Designing a minibinder against a DUF806 family protein from Fructobacillus sp. CRL 2054

Target sequence: MTALSNLYGLLDGHFDWVDNTYIKAIPDDAPNNSTFIFMRDSTQQLKDFGSNAFRSMQYDLEIQIYYSTESELDYDSVELNLMRFLISNGYVIETVRGRIQDPDTAQDYQTIIVGKTERGI

Starting binder sequence: DLELIPISSDLTKEEQIELLKYFMKQYPDIGEIKFPNADFDFDEDFDFEDFDFSGATLNAFGKDGDLLLTAVFNGDGKLIAIFIRDEDQ

Backbone model:
């Protein structure tokens, strides 16, 4: 069981505002009038600058939220609820990059980097 | 449960930091603080006006390594939320 597959299992089907959840690659046929979460491995390293006490391994995972071109969602609200859920399940929010528009699909998307340690359970 | 404290976009940077310091003081047992964009000690004398918080996240851990508090700064460098763990409350 990989860290990525655990995150997928946690997120898939959980939020009613997410139409599809993808891992590793966004399918070529993913419609831009859908809201989806995409996730992939980012790094496998120690991330704790200034401290490494008592950690055996930390995985960084990249989460991208792509919003439908027709979205009426409150992006701030749904993103805060996602982060609350991740923290409640033992993830550490490491980076929130800011929303930009994908020039290929015209979808706005947000990128969030999360970490999980073996002690986060 | 984890408590979400959304932060008003109307607050100044100094007001945001004052709120963060207020919530951190609720945890006298903070053992280490991680700020992945920079290594520095978070204290009252730090000049936050000169620091770029864009996309940064501050995570405060207890002495047992438990995550106690997460402060999230967005891509514009504004504090948008504080998440606090309320296990002992």
């Amino acid at each position: 069981m990989t860290a990525l597959s655990n995150l997928y299992g946690l997120l898939d089907g959980h939020f009613d505002w997410v139409d599809n959840t993808y891992i590793k690659a966004i399918p070529d046929d993913a419609p831009n009038n859908s809201t989806f979460i995409f996730m992939r491995d980012s790094t496998q390293q120690l991330k704790d600058f200034g401290s490494n006490a008592f950690r055996s391994m930390q995985y960084d995972l990249e989460i991208q939220i792509y919003y439908s071109t027709e979205s009426e969602l409150d992006y701030d609200s749904v993103e805060l609820n996602l982060m609350r859920f991740l923290i409640s399940n033992g993830y550490v929010i490491e980076t929130v990059r800011g929303r930009i528009q994908d020039p290929d699909t015209a979808q706005d998307y947000q990128t969030i980097i999360v970490g999980k340690t073996e002690r986060g359970i | 449960d984890l408590e979400l404290i959304p932060i008003s976009s109307d607050l100044t940077k100094e007001e945001q930091i004052e709120l963060l310091k207020y919530f951190m003081k609720q945890y006298p047992d903070i053992g280490e603080i991680k700020f992945p964009n920079a290594d520095f000690d978070f204290d009252e004398d730090f000049d936050f006006e000169d620091f770029d918080f864009s996309g940064a996240t501050l995570n405060a851990f207890g002495k047992d390594g438990d995550l106690l508090l997460t402060a999230v700064f967005n891509g514009d460098g504004k504090l948008i939320a504080i998440f606090i763990r309320d296990e002992d409350q």

All structures and changes in binding described here come from prediction, and none was measured.

The first variant combines D64G, L67I and T70I and is predicted to bind far worse than the starting design. In the binder, Asp64 has no stable partner, Leu67 grazes the target's Ile87, Tyr91 and Val92, and Thr70 rests against target Ile87. The variant cannot be placed reliably on the target, so its contacts are unknown and no single replacement can be blamed.

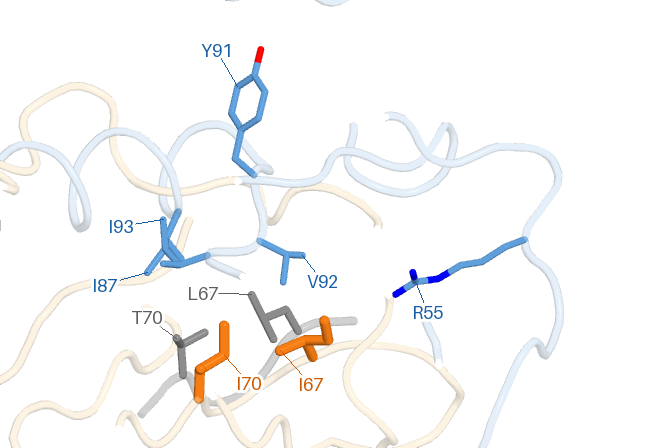
L67I and T70I, overlaid on the starting pose near target Ile87, Tyr91 and Val92, with old side chains in gray, new ones in orange and target residues in blue. In every panel, a dashed line is a polar contact in that particular model; only those that persist from model to model count as bonds in the text.

F83M is predicted to impair binding. The binder's Phe83 lies on a strand facing a target helix, against Met83, Arg84 and Ile87. Methionine reaches target Leu80 but gives up Ile87. Elsewhere, binder Pro36 gains contact with target Glu94, while the backbone hydrogen bond from binder Gly55 to target Val96 disappears. A flat, rigid ring probably covers this patch better than a flexible chain.

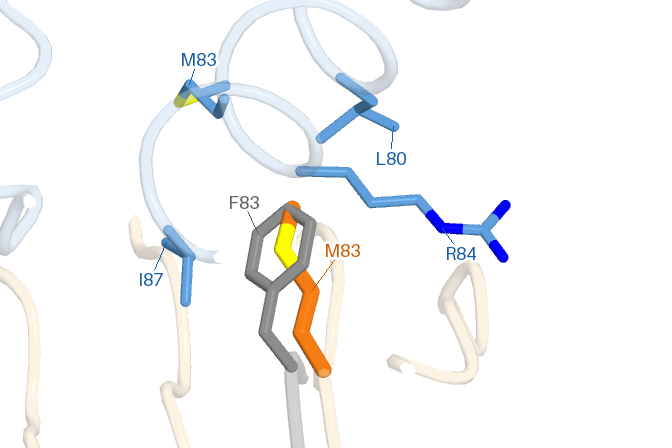
F83M beside target Leu80, Met83, Arg84 and Ile87.

With L2W, predicted affinity rises. Leu2, on the binder's first strand, touches target Arg84 and Ile87, whereas tryptophan lies across Ile87 and Ser88. The pose shifts, bringing binder Leu4 onto target Leu80. The broad ring may cover this end of the helix well enough to offset the loss of the Gly55 hydrogen bond and of binder Val72's contact with target Met83. This variant becomes the parent sequence.

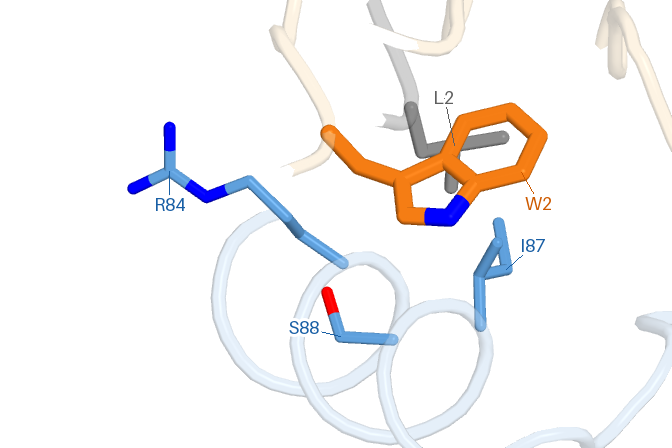
L2W with target Arg84, Ile87 and Ser88.

D39S, T57V, N59D and F83M together score far below the parent sequence. In the parent, binder Asp39 is peripheral, Thr57 touches target Ile93, and Asn59 touches target Val92 while hydrogen bonding to the Ile93 backbone. No dependable model of the new complex emerges. F83M was already unfavorable alone, and aspartate at 59 lacks the amide that can donate a hydrogen bond, but their shares cannot be separated.

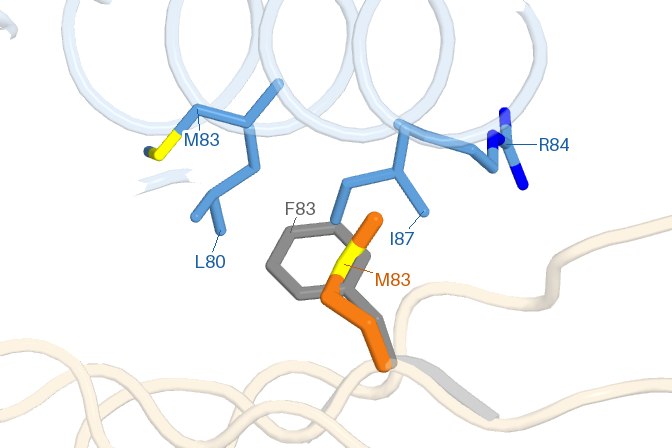
F83M, superimposed on the parent pose, with target Leu80, Met83, Arg84 and Ile87.

D1N leaves predicted binding about the same. Neither residue at the binder's N-terminus holds a steady contact with the target. The pose moves and puts binder Lys34 near the like-charged target Lys47, with no evident net cost. The parent sequence stays as it is.

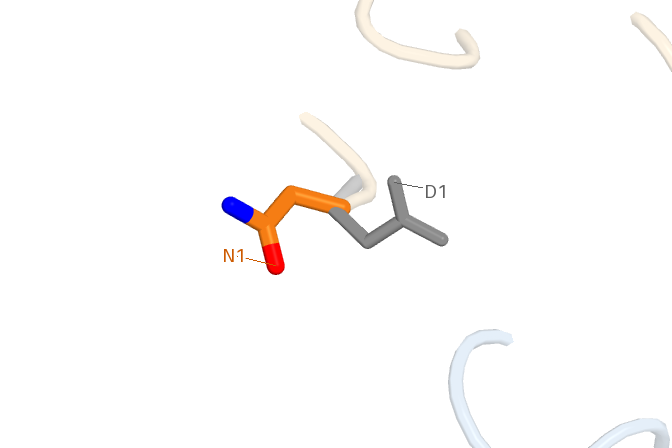
D1N, with no target residue close enough to draw.

The combination of G55N, T57V and I80L is predicted to stabilize the complex. Where binder Thr57 touched only target Ile93, valine lies along the strand from Ile93 through Val96. Binder Leu80 reaches target Asp76 and Leu80, which isoleucine did not steadily do, and the new Asn55 skims target Val96, Arg97 and Gly98. The pose shifts, and binder Asn59 loses contact with target Val92. Valine has nearly the shape of threonine without the hydroxyl, which plausibly suits this partly nonpolar strand, although the gain belongs to the set. All three replacements enter the parent sequence.

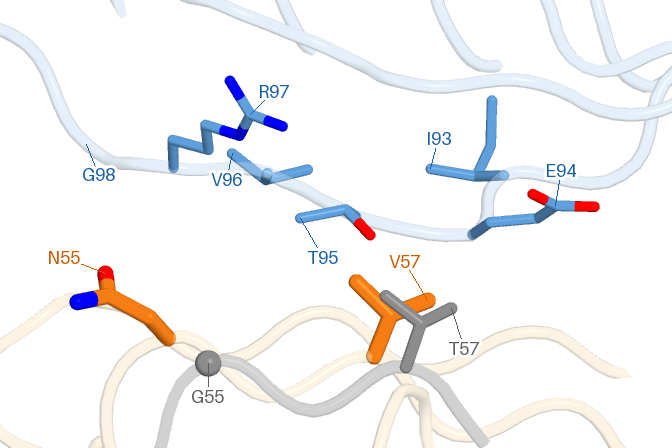
T57V and G55N along the target segment from Ile93 to Gly98.

Predicted affinity falls with P36V, F61Y and L80I. Binder residue 36 only brushes target Glu94, before and after. Tyrosine at 61 loosens the contact Phe61 had with target Val92, and isoleucine at 80 loses target Asp76 and keeps just a faint touch on target Leu80. Binder Val57 also loses target Val96. This fits the idea that leucine, branching farther from the backbone, reaches the helix better, though the other replacements may contribute.

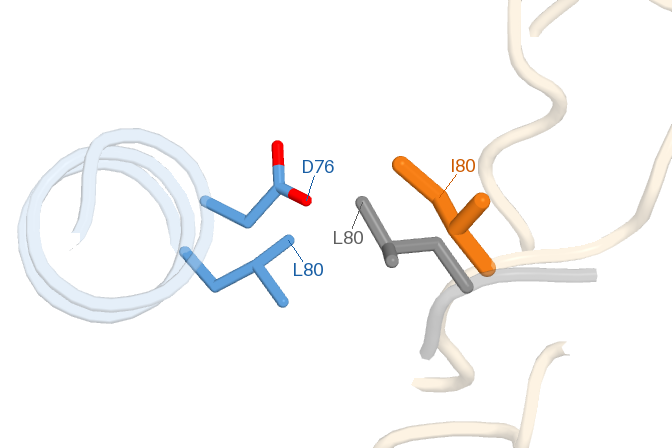
L80I near target Asp76 and Leu80.

D41Y makes no appreciable difference to predicted binding. The position is on the binder's third strand, where neither aspartate nor tyrosine engages the target, so the added ring has no target surface to cover. It is not kept.

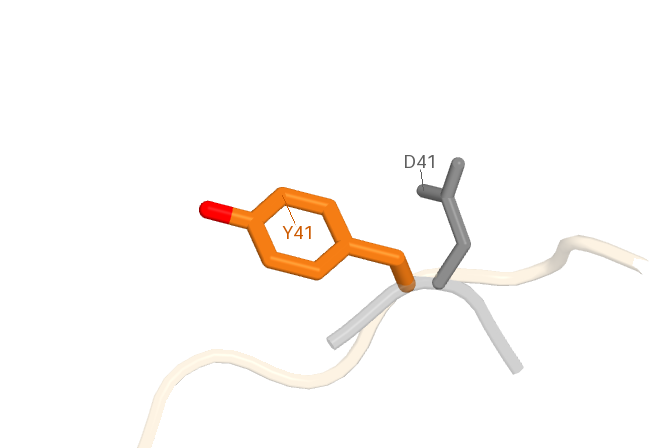
D41Y, with no target residue in drawing range.

A variant carrying P36R, V57D, T70V and L80W is predicted to destabilize the complex severely. It alters binder positions that face target Glu94, the Ile93 to Val96 strand, Ile87, and Asp76 and Leu80, respectively, and its own placement is too uncertain to read. Aspartate at 57 is a reasonable suspect, since it would put a negative charge among nonpolar side chains and near Glu94, but it is not tested alone.

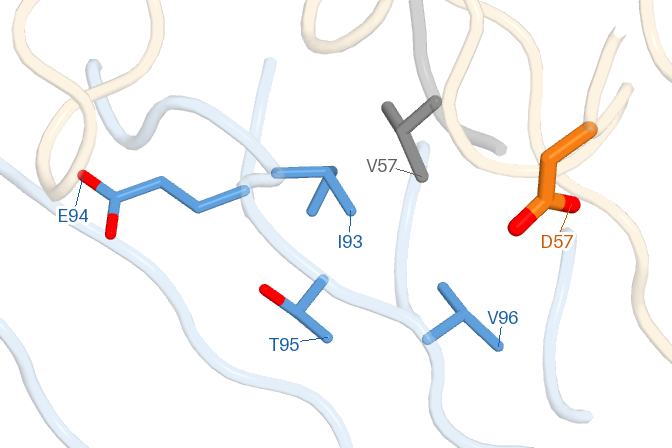
V57D, laid over the parent pose, beside target Ile93, Glu94, Thr95 and Val96.

F83W is predicted to bind much worse. Tryptophan keeps target Leu80, Arg84 and Ile87 but loses Met83. Binder Trp2 also comes away from target Ser88, and binder Leu4 from target Leu80, while a new salt bridge between binder Asp66 and target Arg119 fails to compensate. The larger ring seems to disturb its neighbors. Together with the methionine result, this suggests a site that fits phenylalanine closely.

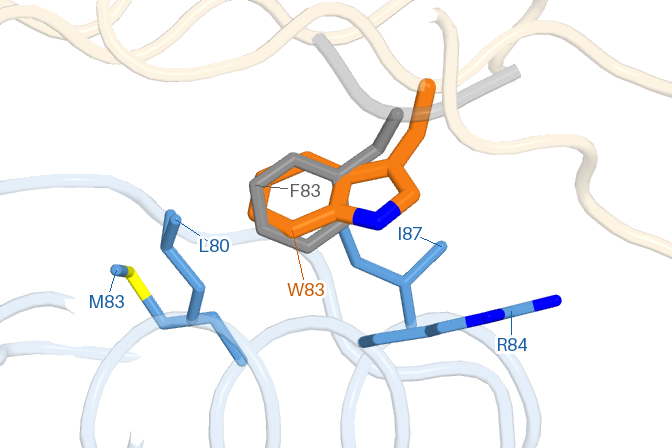
F83W against target Leu80, Met83, Arg84 and Ile87.

D1N, L20I, F23Y and P36G are jointly predicted to improve binding. None of the new residues has a steady target contact: positions 20 and 23 are in the binder's first helix, and glycine at 36 gives up proline's light touch on target Glu94. The visible gain is binder Asn55 settling against target Arg97. The contacts do not explain the result well, and an indirect effect on the fold or loops is possible. All four are carried into the parent sequence.

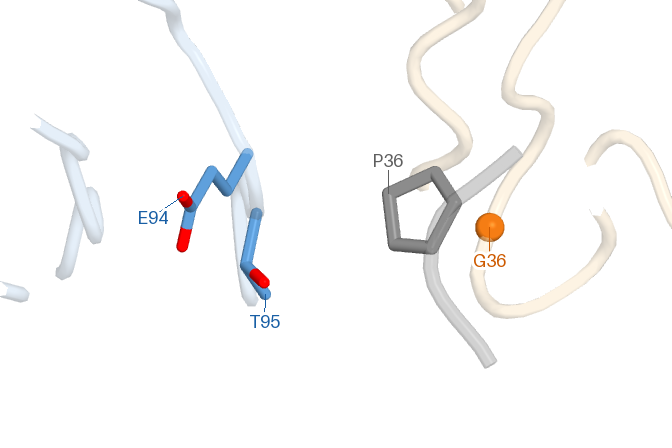
P36G near target Glu94 and Thr95.

The variant with L4T, V57R and L80W scores far below the parent sequence. Binder Thr4 retains little of leucine's contact with target Leu80. Arg57 hydrogen bonds to the backbone of target Glu94 but abandons Ile93, Thr95 and Val96. Binder Trp80 spreads over target Asp76, Glu79, Leu80, Met83 and Val96, where leucine in this parent touches only Asp76. The pose shifts and binder Phe61 leaves target Val92. The wider reach of tryptophan apparently cannot make up for the nonpolar contacts lost elsewhere.

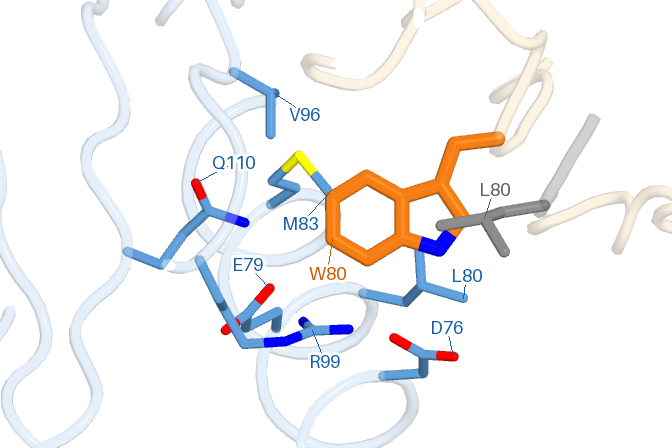
L80W among target Asp76, Glu79, Leu80, Met83 and Val96.

Predicted affinity drops sharply with L67Y, T70Y, A81I and F83L, and no trustworthy arrangement of the complex is found. In the parent, binder Thr70, Ala81 and Phe83 all face the target helix between Leu80 and Ile87, with binder Leu67 at the edge. Enlarging the small residues at 70 and 81 could crowd this surface, while leucine at 83 removes the ring. The individual effects are unresolved.

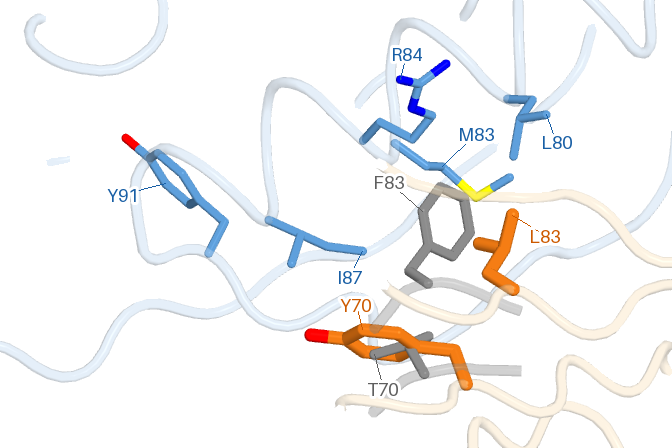
F83L and T70Y with target Leu80, Met83, Arg84, Ile87 and Tyr91.

L67K is predicted to bind worse. Leucine in this binder loop only skirts target Ile87, Tyr91 and Val92, whereas lysine touches Val92 and hydrogen bonds to the Tyr91 backbone. Meanwhile binder Asn55 loses its contact with target Arg97. The local gain may be outweighed by that loss, or by the cost of bringing a charge to a largely nonpolar spot.

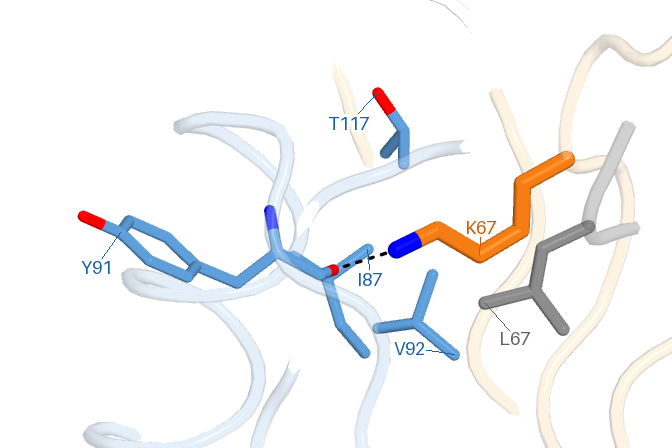
L67K near target Ile87, Tyr91 and Val92.

For S9K, predicted affinity is essentially unchanged. Neither serine nor lysine in this binder loop has a lasting target contact, so the added charge finds no partner. The replacement is dropped.

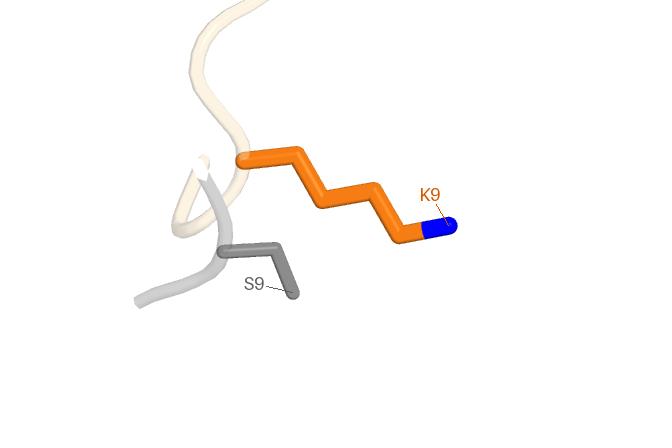
S9K, with no target residue near enough to show.

On its own, L67Y is predicted to impair binding. Tyrosine turns leucine's glancing contacts into firm ones with target Ile87 and Val92 and adds a hydrogen bond to the Ile93 backbone. However, binder Thr70 loses target Ile87, Trp2 loses target Ser88, and Val57 loses target Thr95. As with lysine, closer engagement at 67 seems to come at the expense of the existing interface.

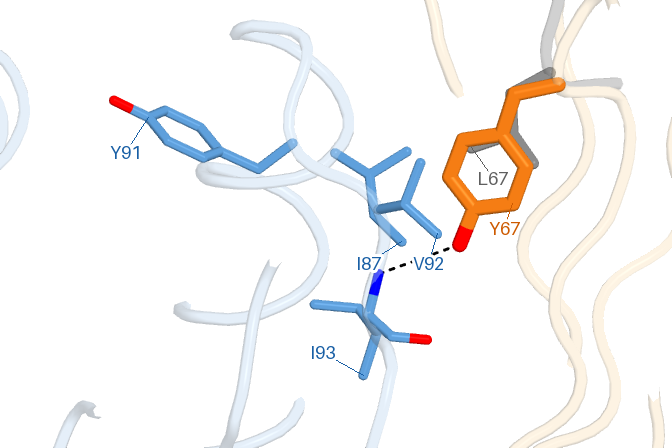
L67Y beside target Ile87, Tyr91, Val92 and Ile93.

E3M, V57L, N59F and L80F together are predicted to bind far worse, leaving no credible pose to inspect. Binder Glu3 only grazes target Arg84, but Val57 and Asn59 hold the target strand and Leu80 meets target Asp76. Phenylalanine cannot reproduce the side-chain hydrogen bond from Asn59 to the Ile93 backbone, and the added bulk at 57 and 80 may not fit. Either could contribute.

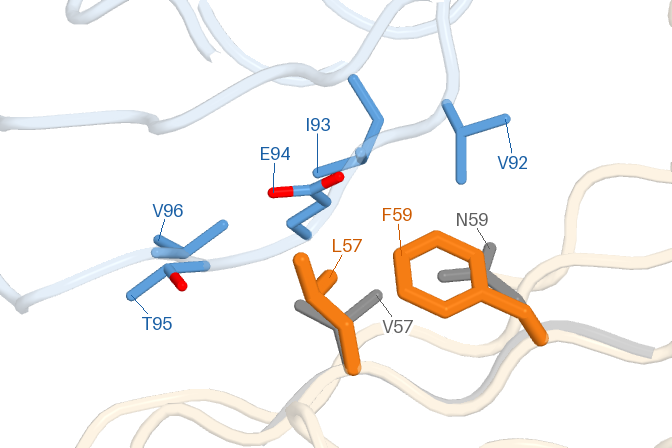
V57L and N59F, placed on the parent pose, along target Val92 to Val96.

The set E3K, L4F, F61T and L67H scores about level with the parent sequence. Binder Phe4 adds target Arg84 to its Leu80 contact, Lys3 has no steady partner, and His67 touches target Val92 as Thr61 lets it go. Binder Asn55 gains target Val96 and Gly98, and Asn74 hydrogen bonds to target Asp76. Against this, binder Trp2 loses target Ser88 and the backbone hydrogen bond it makes to Arg84 in the parent, and Val57 loses target Thr95. Gains and losses appear to cancel, and the set is not adopted.

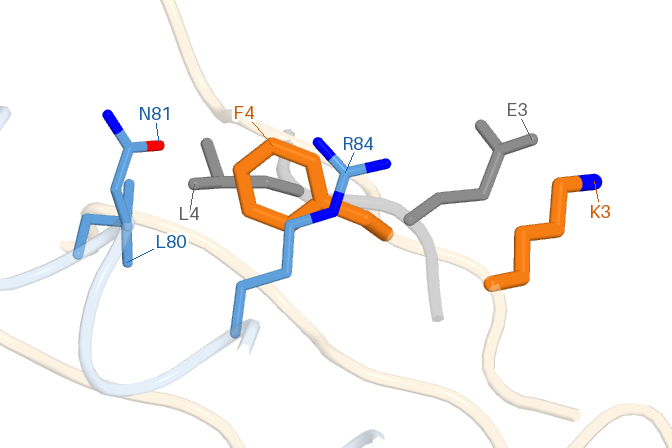
L4F and E3K with target Leu80, Asn81 and Arg84.

L80K has little net effect on predicted binding. The binder's lysine keeps leucine's contact with target Asp76, adds a salt bridge to it and touches target Leu80. It also approaches the positively charged target Arg99, while binder Asn55 loses target Arg97 and binder Val72, in contact in this parent, loses target Met83. These costs probably offset the salt bridge, and leucine stays.

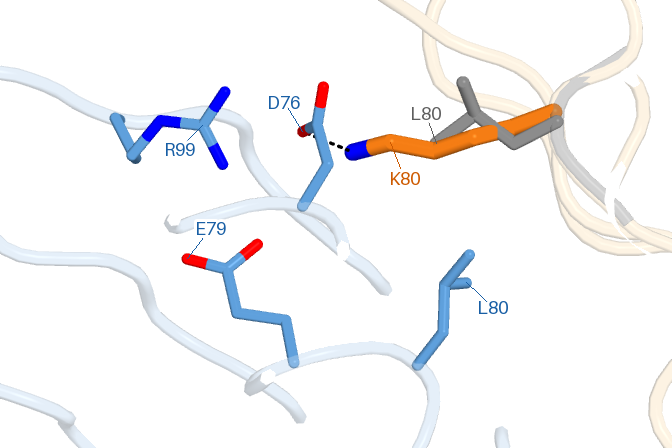
L80K among target Asp76, Glu79, Leu80 and Arg99.

The best design overall carries D1N, L2W, L20I, F23Y, P36G, G55N, T57V and I80L. It is predicted to bind far better than the starting design, and its interface is modelled with confidence.

Final binder sequence: NWELIPISSDLTKEEQIELIKYYMKQYPDIGEIKFGNADFDFDEDFDFEDFDFSNAVLNAFGKDGDLLLTAVFNGDGKLLAIFIRDEDQ

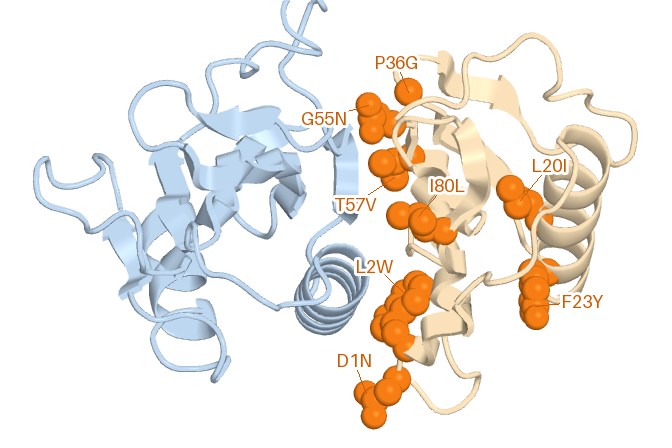
The whole final complex, with the target in pale blue, the binder in pale orange and side chains that differ from the start as orange spheres.

The predictions favor a mostly nonpolar binder face covering the target helix from Asp76 to Ser88 and the neighboring stretch from Val92 to Arg97. On the helix, they favor phenylalanine at binder position 83, against target Leu80, Met83, Arg84 and Ile87, and tryptophan at position 2, over Ile87 and Ser88. Both are supported by single replacements. Binder Leu4, Thr70, Val72 and Ala81 complete this surface. At binder position 80, leucine and lysine both reach target Asp76 and fare alike, while aromatic residues appear only in poorly scoring combinations.

Along the target strand, the favored arrangement is a compact valine at binder position 57, an asparagine at 59 bonding to the Ile93 backbone, phenylalanine at 61 against Val92, and an asparagine at 55 that touches Arg97 and bonds to its backbone. The evidence for these comes from combined replacements and is less certain.

The predictions argue against methionine or tryptophan at binder position 83 and lysine or tyrosine at 67. More tentatively, they disfavor charged or larger residues at 57, the loss of Asn59, and added bulk at 70 and 81. Single replacements at the noncontacting positions 1, 9 and 41 offer no predicted gain, and a new hydrogen bond or salt bridge is no sign of predicted improvement when established contacts are lost along with it.